Side chains at the interface of a minibinder and a TfoX domain protein

The target is a TfoX N-terminal domain-containing protein from the Bacteroidota/Chlorobiota group. Its site combines strands with surrounding loops and presents methionines, tyrosines and several positively charged side chains.

Target sequence: MTSAQKAYIELYRSIIDHVEGIELKGKTMPYTSVNGRMFSQLNKDGEIGIRLSEVEMQKFFSKFPDSKPFKSYGATLKGYVLIPEEMLADPALIGEYLAMSYQHVLTLEPK

Starting sequence of the 90-residue helical minibinder: MTPEELRRLLRDVHEDLPDDKADAEAYIAHLIARLLLDAEDDGFPSRTFYRVVLGFYTANGYSVRTVNKIYRRALRLFRELLREERRRAQ

Modelled complex:
């Protein structure tokens, strides 16, 4: 694991720590999930993707024009927004979106 | 990592796979390559790893031929990732 990868994981962990009831999973592919549904991921390039409802995803893109659909491992993940670089200095704000994502996924049928 | 933990991870990600078939296969190959790194670190037997992956994706509509194609791609990616990791460790 490179020094950059360690830094990315530490930031992602700090974001997760802002949200009660969720935990960091995975070693070389960090992610969060609940009830069999992934809702955030740290990709190989150190980018963070967070799953939002369709409505909240569109609001996010309007509010953060530098964001775009999240790509991981060569593919766009449906419903995931890319956390833009401007937000990385504010882990608490990212944590608010992560909490929103967690609550959204809890409304879905368990897998 | 245990076989059950591997199964849970595969299940967690499966809902979020891209709709496009080629994109989904690429995603799965890269995912498996990263999980092979975890398995290598943990001493997880490679035959058991393959059997879990094969069983999961065949239960989810993939043919054995397609899973094997994806797995070969994943092994190539895994070897590249492992070389990169070893260079960092010297």
């Amino acid at each position: 694991m490179t020094s950059a990868q360690k830094a990315y994981i530490e930031l992602y962990r700090s974001i997760i720590d802002h949200v009660e009831g969720i935990e960091l999973k995975g070693k070389t592919m960090p992610y969060t999930s609940v009830n069999g549904r992934m809702f955030s991921q740290l990709n190989k390039d150190g980018e963070i993707g967070i799953r939002l409802s369709e409505v909240e995803m569109q609001k996010f893109f309007s509010k953060f024009p530098d964001s775009k659909p999240f790509k991981s491992y060569g593919a766009t993940l449906k419903g995931y927004v890319l956390i833009p670089e401007e937000m990385l200095a504010d882990p608490a704000l990212i944590g608010e979106y992560l909490a929103m994502s967690y609550q959204h996924v809890l409304t879905l049928e368990p897998k | 990592m245990t076989p059950e933990e591997l199964r849970r991870l595969l299940r967690d990600v499966h809902e979020d796979l891209p709709d496009d078939k080629a994109d989904a296969e690429a995603y799965i190959a890269h995912l498996i390559a990263r999980l092979l790194l975890d398995a290598e670190d943990d001493g997880f037997p490679s035959r058991t790893f393959y059997r879990v992956v094969l069983g999961f994706y065949t239960a989810n509509g993939y043919s054995v031929r397609t899973v094997n194609k994806i797995y070969r791609r994943a092994l190539r990616l895994f070897r590249e990732l492992l070389r990169e990791e070893r260079r960092r460790a010297q």

On the binder's first helix, Leu9 and Asp12 lie against target Tyr31, while Glu15 and Asp16 pair with target arginines. On its second helix, Tyr27 and His30 meet the loop around target Tyr73, and Leu31, Arg34, Asp38 and Asp42 follow the target loop from Lys27 to Met29.

All structures and effects described here are computed predictions, judged at the interface, and none is measured. Each variant is compared with the parent sequence, meaning the best design up to that point. Residues belong to the binder unless marked as the target's.

Carrying valine in place of Arg34 and glutamate in place of Arg88, the binder is greatly improved in predicted binding. Val34 gives up arginine's backbone hydrogen bond with target Thr28 but nestles among target Thr28, Met29 and Tyr73. Glu88 settles against target Thr2, Asp41 gains a salt bridge to target Lys27, and Glu15 loses its packing with target Arg37. Shedding positive charge may suit this basic site, though neither mutation is tested alone. Both are carried forward.

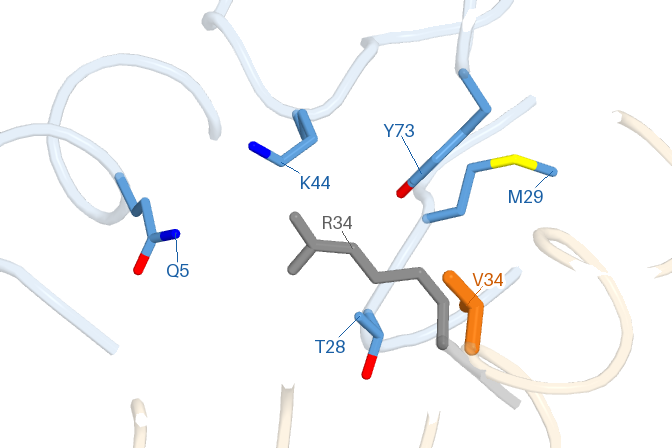
Valine (orange) in place of Arg34 (gray), with target residues including Thr28, Met29 and Tyr73 in blue. These views use one predicted model apiece and draw its polar contacts as dashes; only those that persist from model to model count as bonds in the text.

Incorporating tyrosine in place of Arg11 and tryptophan in place of Asp19 is expected to reduce affinity. Tyr11 lies against target Gly36 and Lys111, which arginine only grazes, and hydrogen bonds to that lysine's backbone. Trp19, in a loop, still touches target Lys78 but cannot keep the salt bridge, a loss that may outweigh the gain. The parent sequence stays.

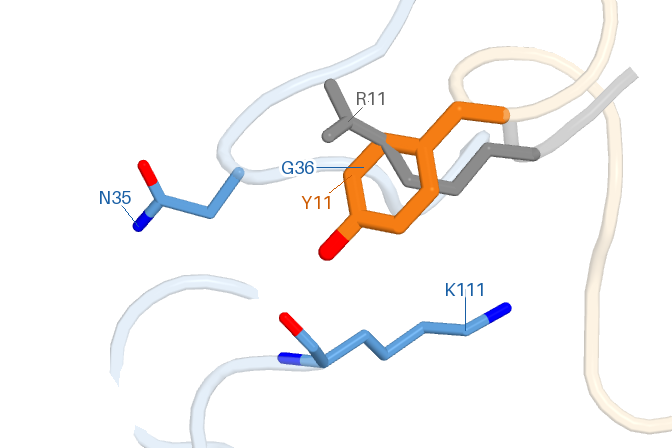
Tyrosine in place of Arg11, near target Asn35, Gly36 and Lys111.

Setting glutamate in place of Asp16 and alanine in place of Asp38 against the parent sequence gives a large predicted advantage to the parent. The variant cannot be placed reliably on the target, so only the old contacts offer clues. Asp16 forms a salt bridge with target Arg51 and a hydrogen bond with target Tyr80, which a longer side chain might strain. Asp38 hydrogen bonds to target Thr28, as alanine's side chain cannot.

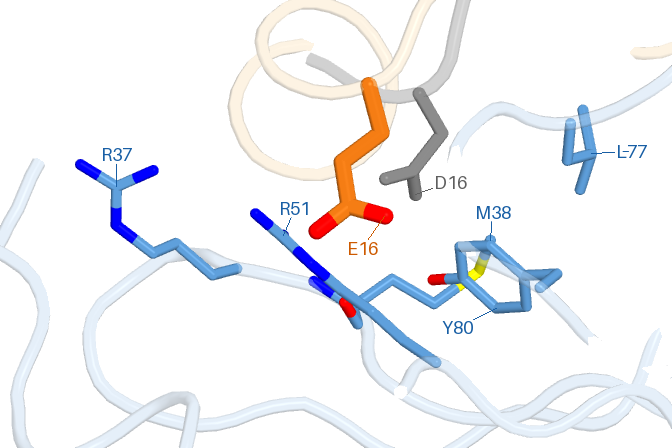
Glutamate in place of Asp16, overlaid on the parent's pose near target Arg37, Arg51 and Tyr80.

With histidine in place of Val13 and glutamine in place of Asp23, the binder is improved in modelled binding. Valine rests only on target Met38, whereas the histidine ring also reaches target Met29 and Tyr31. Gln23 closes in on target Ala75 and hydrogen bonds to the backbone of target Thr76. Glu15 regains its packing with target Arg37, while the Asp41 salt bridge disappears. The larger side chains plausibly fill gaps, and both join the parent sequence.

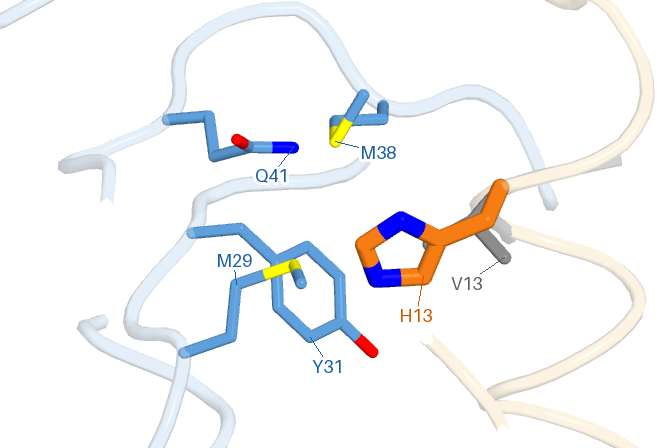
Histidine in place of Val13, with target Met29, Tyr31, Met38 and Gln41.

Introducing valine in place of Glu15 and isoleucine in place of Tyr27 is predicted to reduce affinity sharply. Valine forfeits the salt bridges to target Arg37 and Arg51. Tyrosine hydrogen bonds to target Gln41 and spreads across target Ser72, Tyr73, Ala75 and Leu77, of which isoleucine retains only the alanine. Asp12 and Asp16 also lose hydrogen bonds, suggesting a wider loosening. Neither mutation is kept.

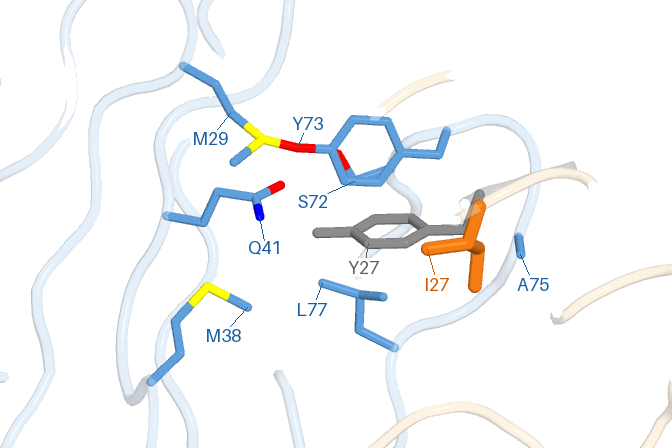
Isoleucine in place of Tyr27, with target Gln41, Ser72, Tyr73, Ala75 and Leu77.

When asparagine in place of Asp12 and glutamine in place of Asp38 are weighed against the parent sequence, computed binding strongly favors the parent. No dependable arrangement emerges for this complex. In the parent, Asp12 hydrogen bonds to target Tyr31 and Ser33, and Asp38 to target Thr28. Neutral amides may be poorer partners than carboxylates for these hydroxyl-bearing residues, but the two effects cannot be separated.

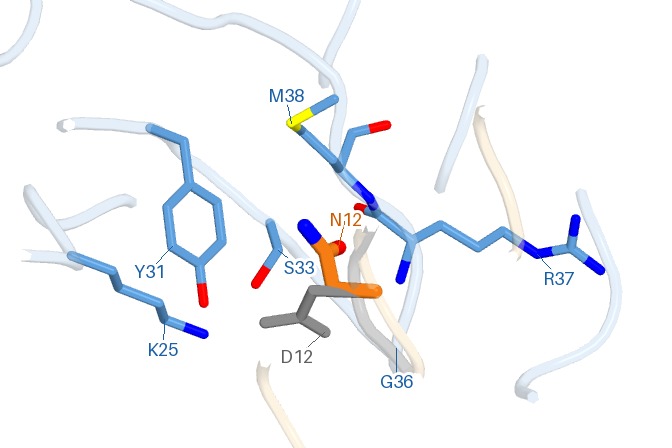
Asparagine in place of Asp12, overlaid on the parent's pose near target Tyr31, Ser33 and Met38.

Carrying glutamate in place of Asp38, the binder is essentially unchanged in predicted binding. The longer acid hydrogen bonds to the backbone of target Lys27 and Thr28, where aspartate engages the threonine's backbone and side chain. Tyr27 picks up target Met29, and Val34 loses target Tyr73. These exchanges appear to balance, and the parent sequence keeps aspartate.

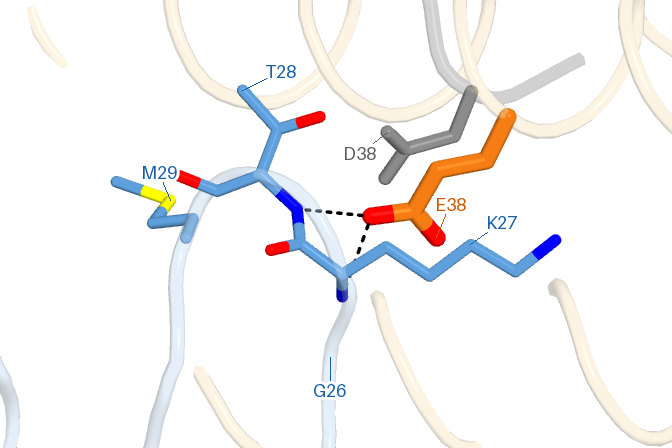
Glutamate in place of Asp38, beside target Gly26, Lys27, Thr28 and Met29.

Incorporating threonine in place of Val34 is expected to boost affinity. Threonine keeps valine's branched shape and its contact with target Thr28 and Met29, but no longer reaches target Tyr73, and Glu15 parts from target Lys111. The contacts do not explain the gain, although a hydroxyl may suit this partly polar loop. Thr34 is carried forward.

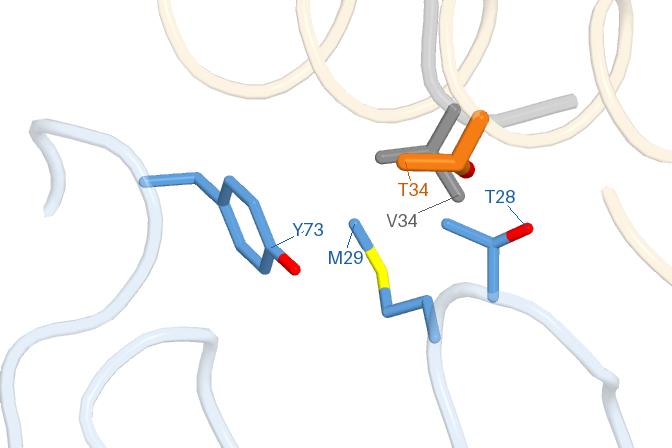
Threonine in place of Val34, with target Thr28, Met29 and Tyr73.

Comparing phenylalanine in place of His30 and glutamate in place of Asp38 with the parent sequence gives the modelled advantage to the parent. Phenylalanine, like histidine, leans on target Tyr73, and Glu38 holds target Lys27 and Thr28. Elsewhere, Asp12 loses target Gly36, His13 loses target Met29, and Leu17 loses a backbone hydrogen bond with target Lys78. Since Glu38 alone is about neutral in an earlier background, Phe30 is the likelier cause.

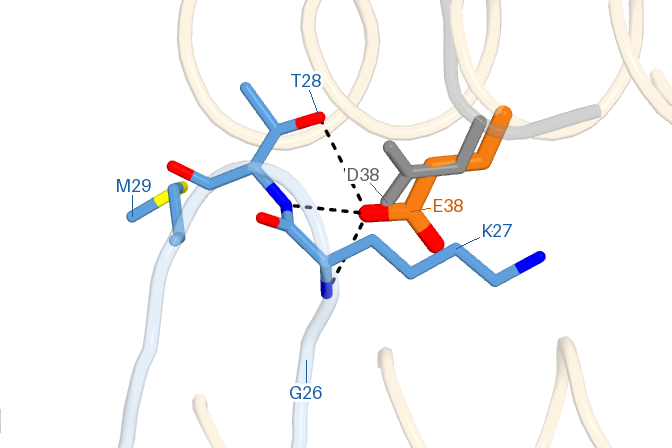
Glutamate in place of Asp38, along the target loop from Gly26 to Met29.

With proline in place of Asp16 and isoleucine in place of His30, the binder is impaired in predicted binding. Proline stays against target Tyr80 but loses the hydrogen bond to it, along with the salt bridge to target Arg51. Ile30 preserves contact with target Tyr73. The missing polar bonds, proline's rigidity or the loss of histidine's ring could each contribute. Both mutations are dropped.

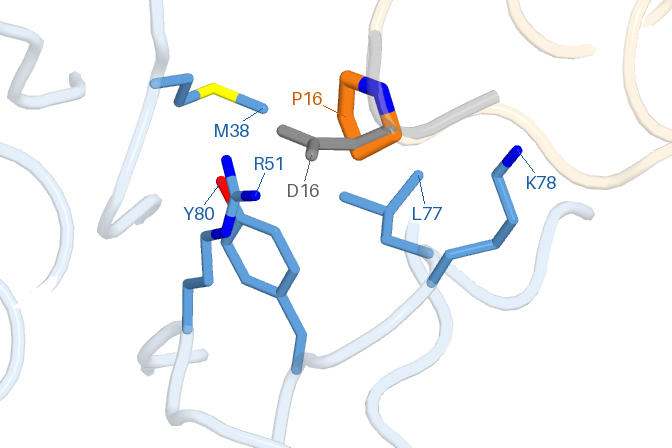
Proline in place of Asp16, with target Arg51, Lys78 and Tyr80.

Serine in place of Asp16, set against the parent sequence, gives the predicted advantage to the variant. Serine keeps the hydrogen bond and packing with target Tyr80, yet the salt bridge to target Arg51 goes, as do backbone hydrogen bonds from positions 16 and 17 to target Lys78. No new contact accounts for the gain, but the result suggests that a small hydrogen-bonding group is enough here. Ser16 enters the parent sequence.

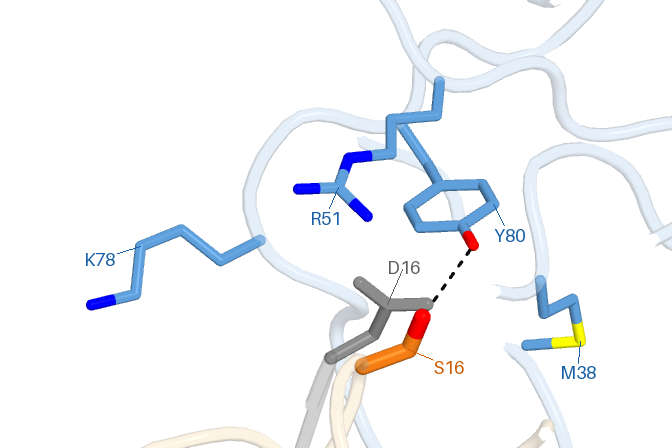
Serine in place of Asp16, with target Met38, Arg51, Lys78 and Tyr80.

Carrying phenylalanine in place of Leu31 and valine in place of Thr34, the binder is impaired in computed binding. Both positions still touch target Met29, and position 34 keeps target Thr28, so the contacts reveal no cause. Valine undoes an earlier favorable mutation, which leaves phenylalanine's own effect uncertain. The parent sequence stands.

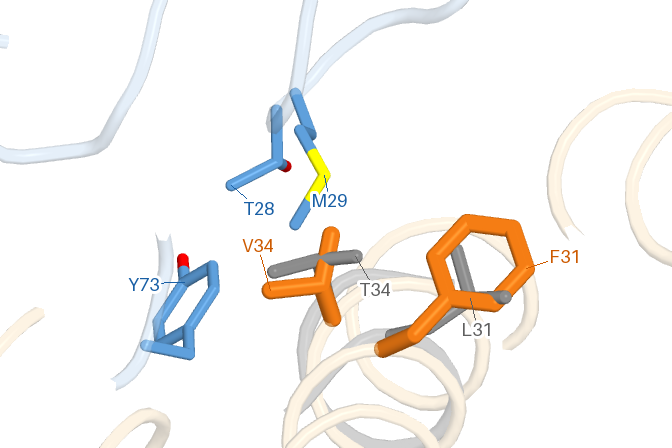
Valine in place of Thr34 and phenylalanine in place of Leu31, with target Thr28, Met29 and Tyr73.

Introducing valine in place of His13 and tyrosine in place of Leu37 is expected to reduce affinity greatly. Valine only brushes target Met29 and Met38 and misses target Tyr31, while Thr34 also loses target Met29. Tyr37, like leucine, hardly reaches target Thr28. The space vacated by histidine is the more apparent explanation, though tyrosine may contribute. Neither is retained.

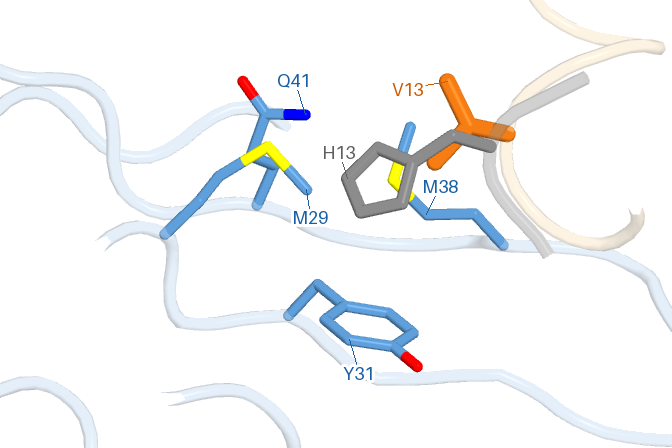
Valine in place of His13, with target Met29, Tyr31 and Met38.

Matching methionine in place of Tyr27 and arginine in place of Glu88 against the parent sequence leaves the parent far ahead in predicted binding. The variant's position on the target is too uncertain to interpret. Methionine lacks the ring that covers the loop around target Tyr73 and the hydroxyl that reaches target Gln41, while arginine restores positive charge at the position that meets target Thr2. Either could matter.

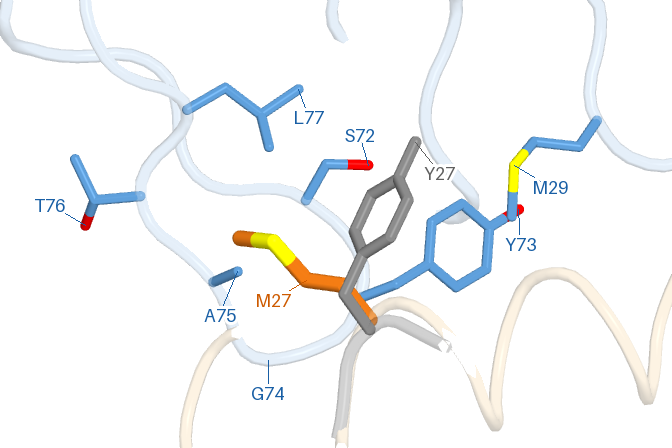
Methionine in place of Tyr27, overlaid on the parent's pose near target Ser72, Tyr73, Ala75 and Leu77.

With tyrosine in place of Asp12 and methionine in place of His30, the binder is severely impaired in modelled binding. Tyr12 still covers target Tyr31 and Ser33 but loses the hydrogen bonds to them and the backbone pairing with target Met38. His13 slips from target Tyr31, and Ser16 loses its bond to target Tyr80. New contacts, including Met30 with target Lys44, apparently cannot compensate, and the parent sequence stays.

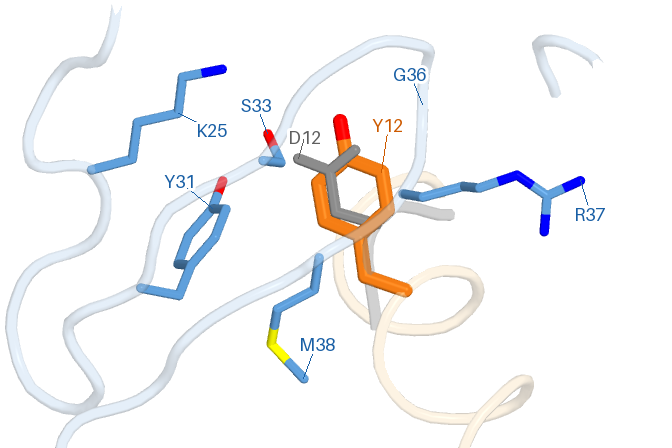
Tyrosine in place of Asp12, with target Tyr31, Ser33, Gly36 and Met38.

Incorporating glutamine in place of Leu9 and aspartate in place of Glu15 is predicted to boost affinity. Gln9 rests on target Tyr31 as leucine does. Asp15 keeps the salt bridges to target Arg37 and Arg51 and also pairs with target Lys111. The shorter acid may sit better within this basic cluster, although its effect is not isolated. Both mutations are carried forward.

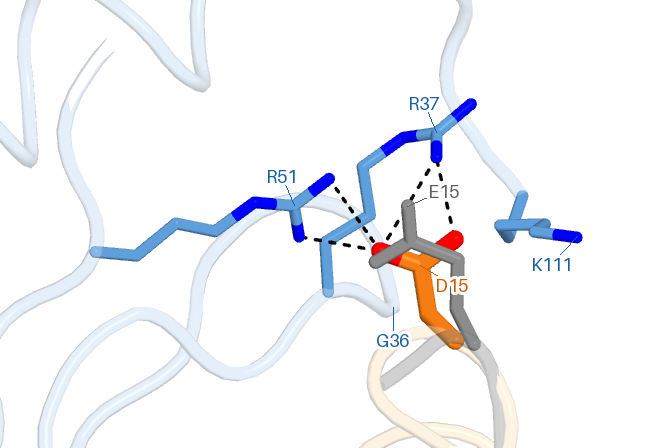
Aspartate in place of Glu15, with target Arg37, Arg51 and Lys111.

Leucine in place of Asp38, compared with the parent sequence, gives a large computed advantage to the parent. Leucine finds no lasting contact, whereas aspartate lies against target Lys27 and hydrogen bonds to target Thr28. Asp42 also loses its salt bridge to target Lys27, and Gln9 leaves target Tyr31. The acid probably anchors this end of the second helix, and it remains.

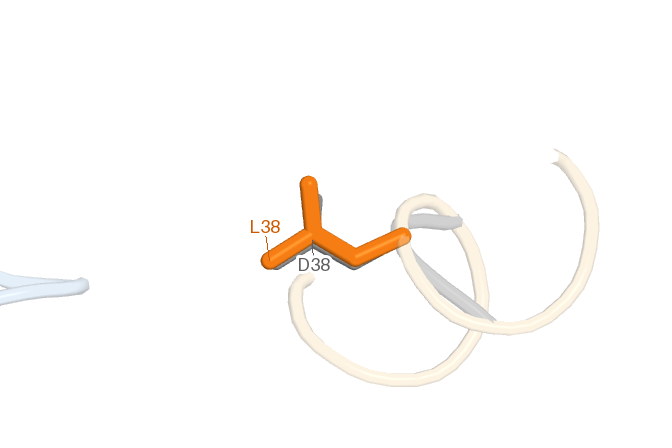
Leucine in place of Asp38, with the parent binder overlaid on the variant's pose.

The best design overall is the variant that adds Gln9 and Asp15 to the retained His13, Ser16, Gln23, Thr34 and Glu88. Its interface is modelled with confidence, and its predicted binding is far better than that of the starting design.

Final sequence: MTPEELRRQLRDHHDSLPDDKAQAEAYIAHLIATLLLDAEDDGFPSRTFYRVVLGFYTANGYSVRTVNKIYRRALRLFRELLREERREAQ

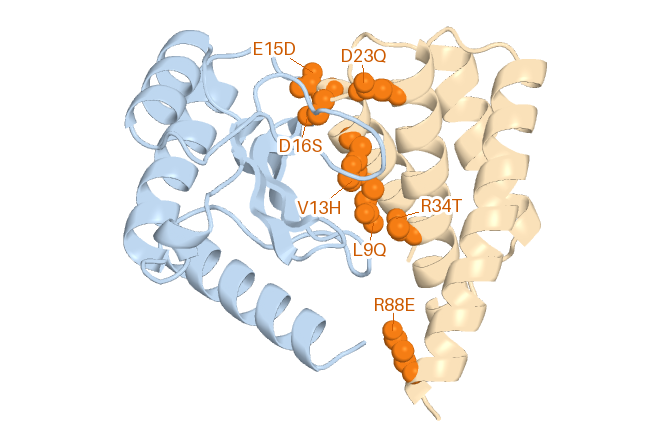
The whole final complex, with the target in pale blue, the binder in pale orange and side chains that differ from the start as orange spheres.

For this target, the predictions favor well-placed acids around a packed center. On the first helix, that means aspartate at 12 for target Tyr31 and Ser33, histidine at 13 against target Met29, Tyr31 and Met38, an acid at 15 among target Arg37, Arg51 and Lys111, and a small polar serine at 16 for target Tyr80. On the second, it means tyrosine at 27 for target Gln41 and the nearby loop, threonine at 34, and aspartate or glutamate at 38 for target Lys27 and Thr28. The evidence is most direct at 16, 34 and 38, where single mutations isolate the effect. The predictions disfavor leucine at 38 and, with the caution due to paired mutations, removing the acids at 12, 15 or 19, shrinking His13, or replacing Tyr27 or His30.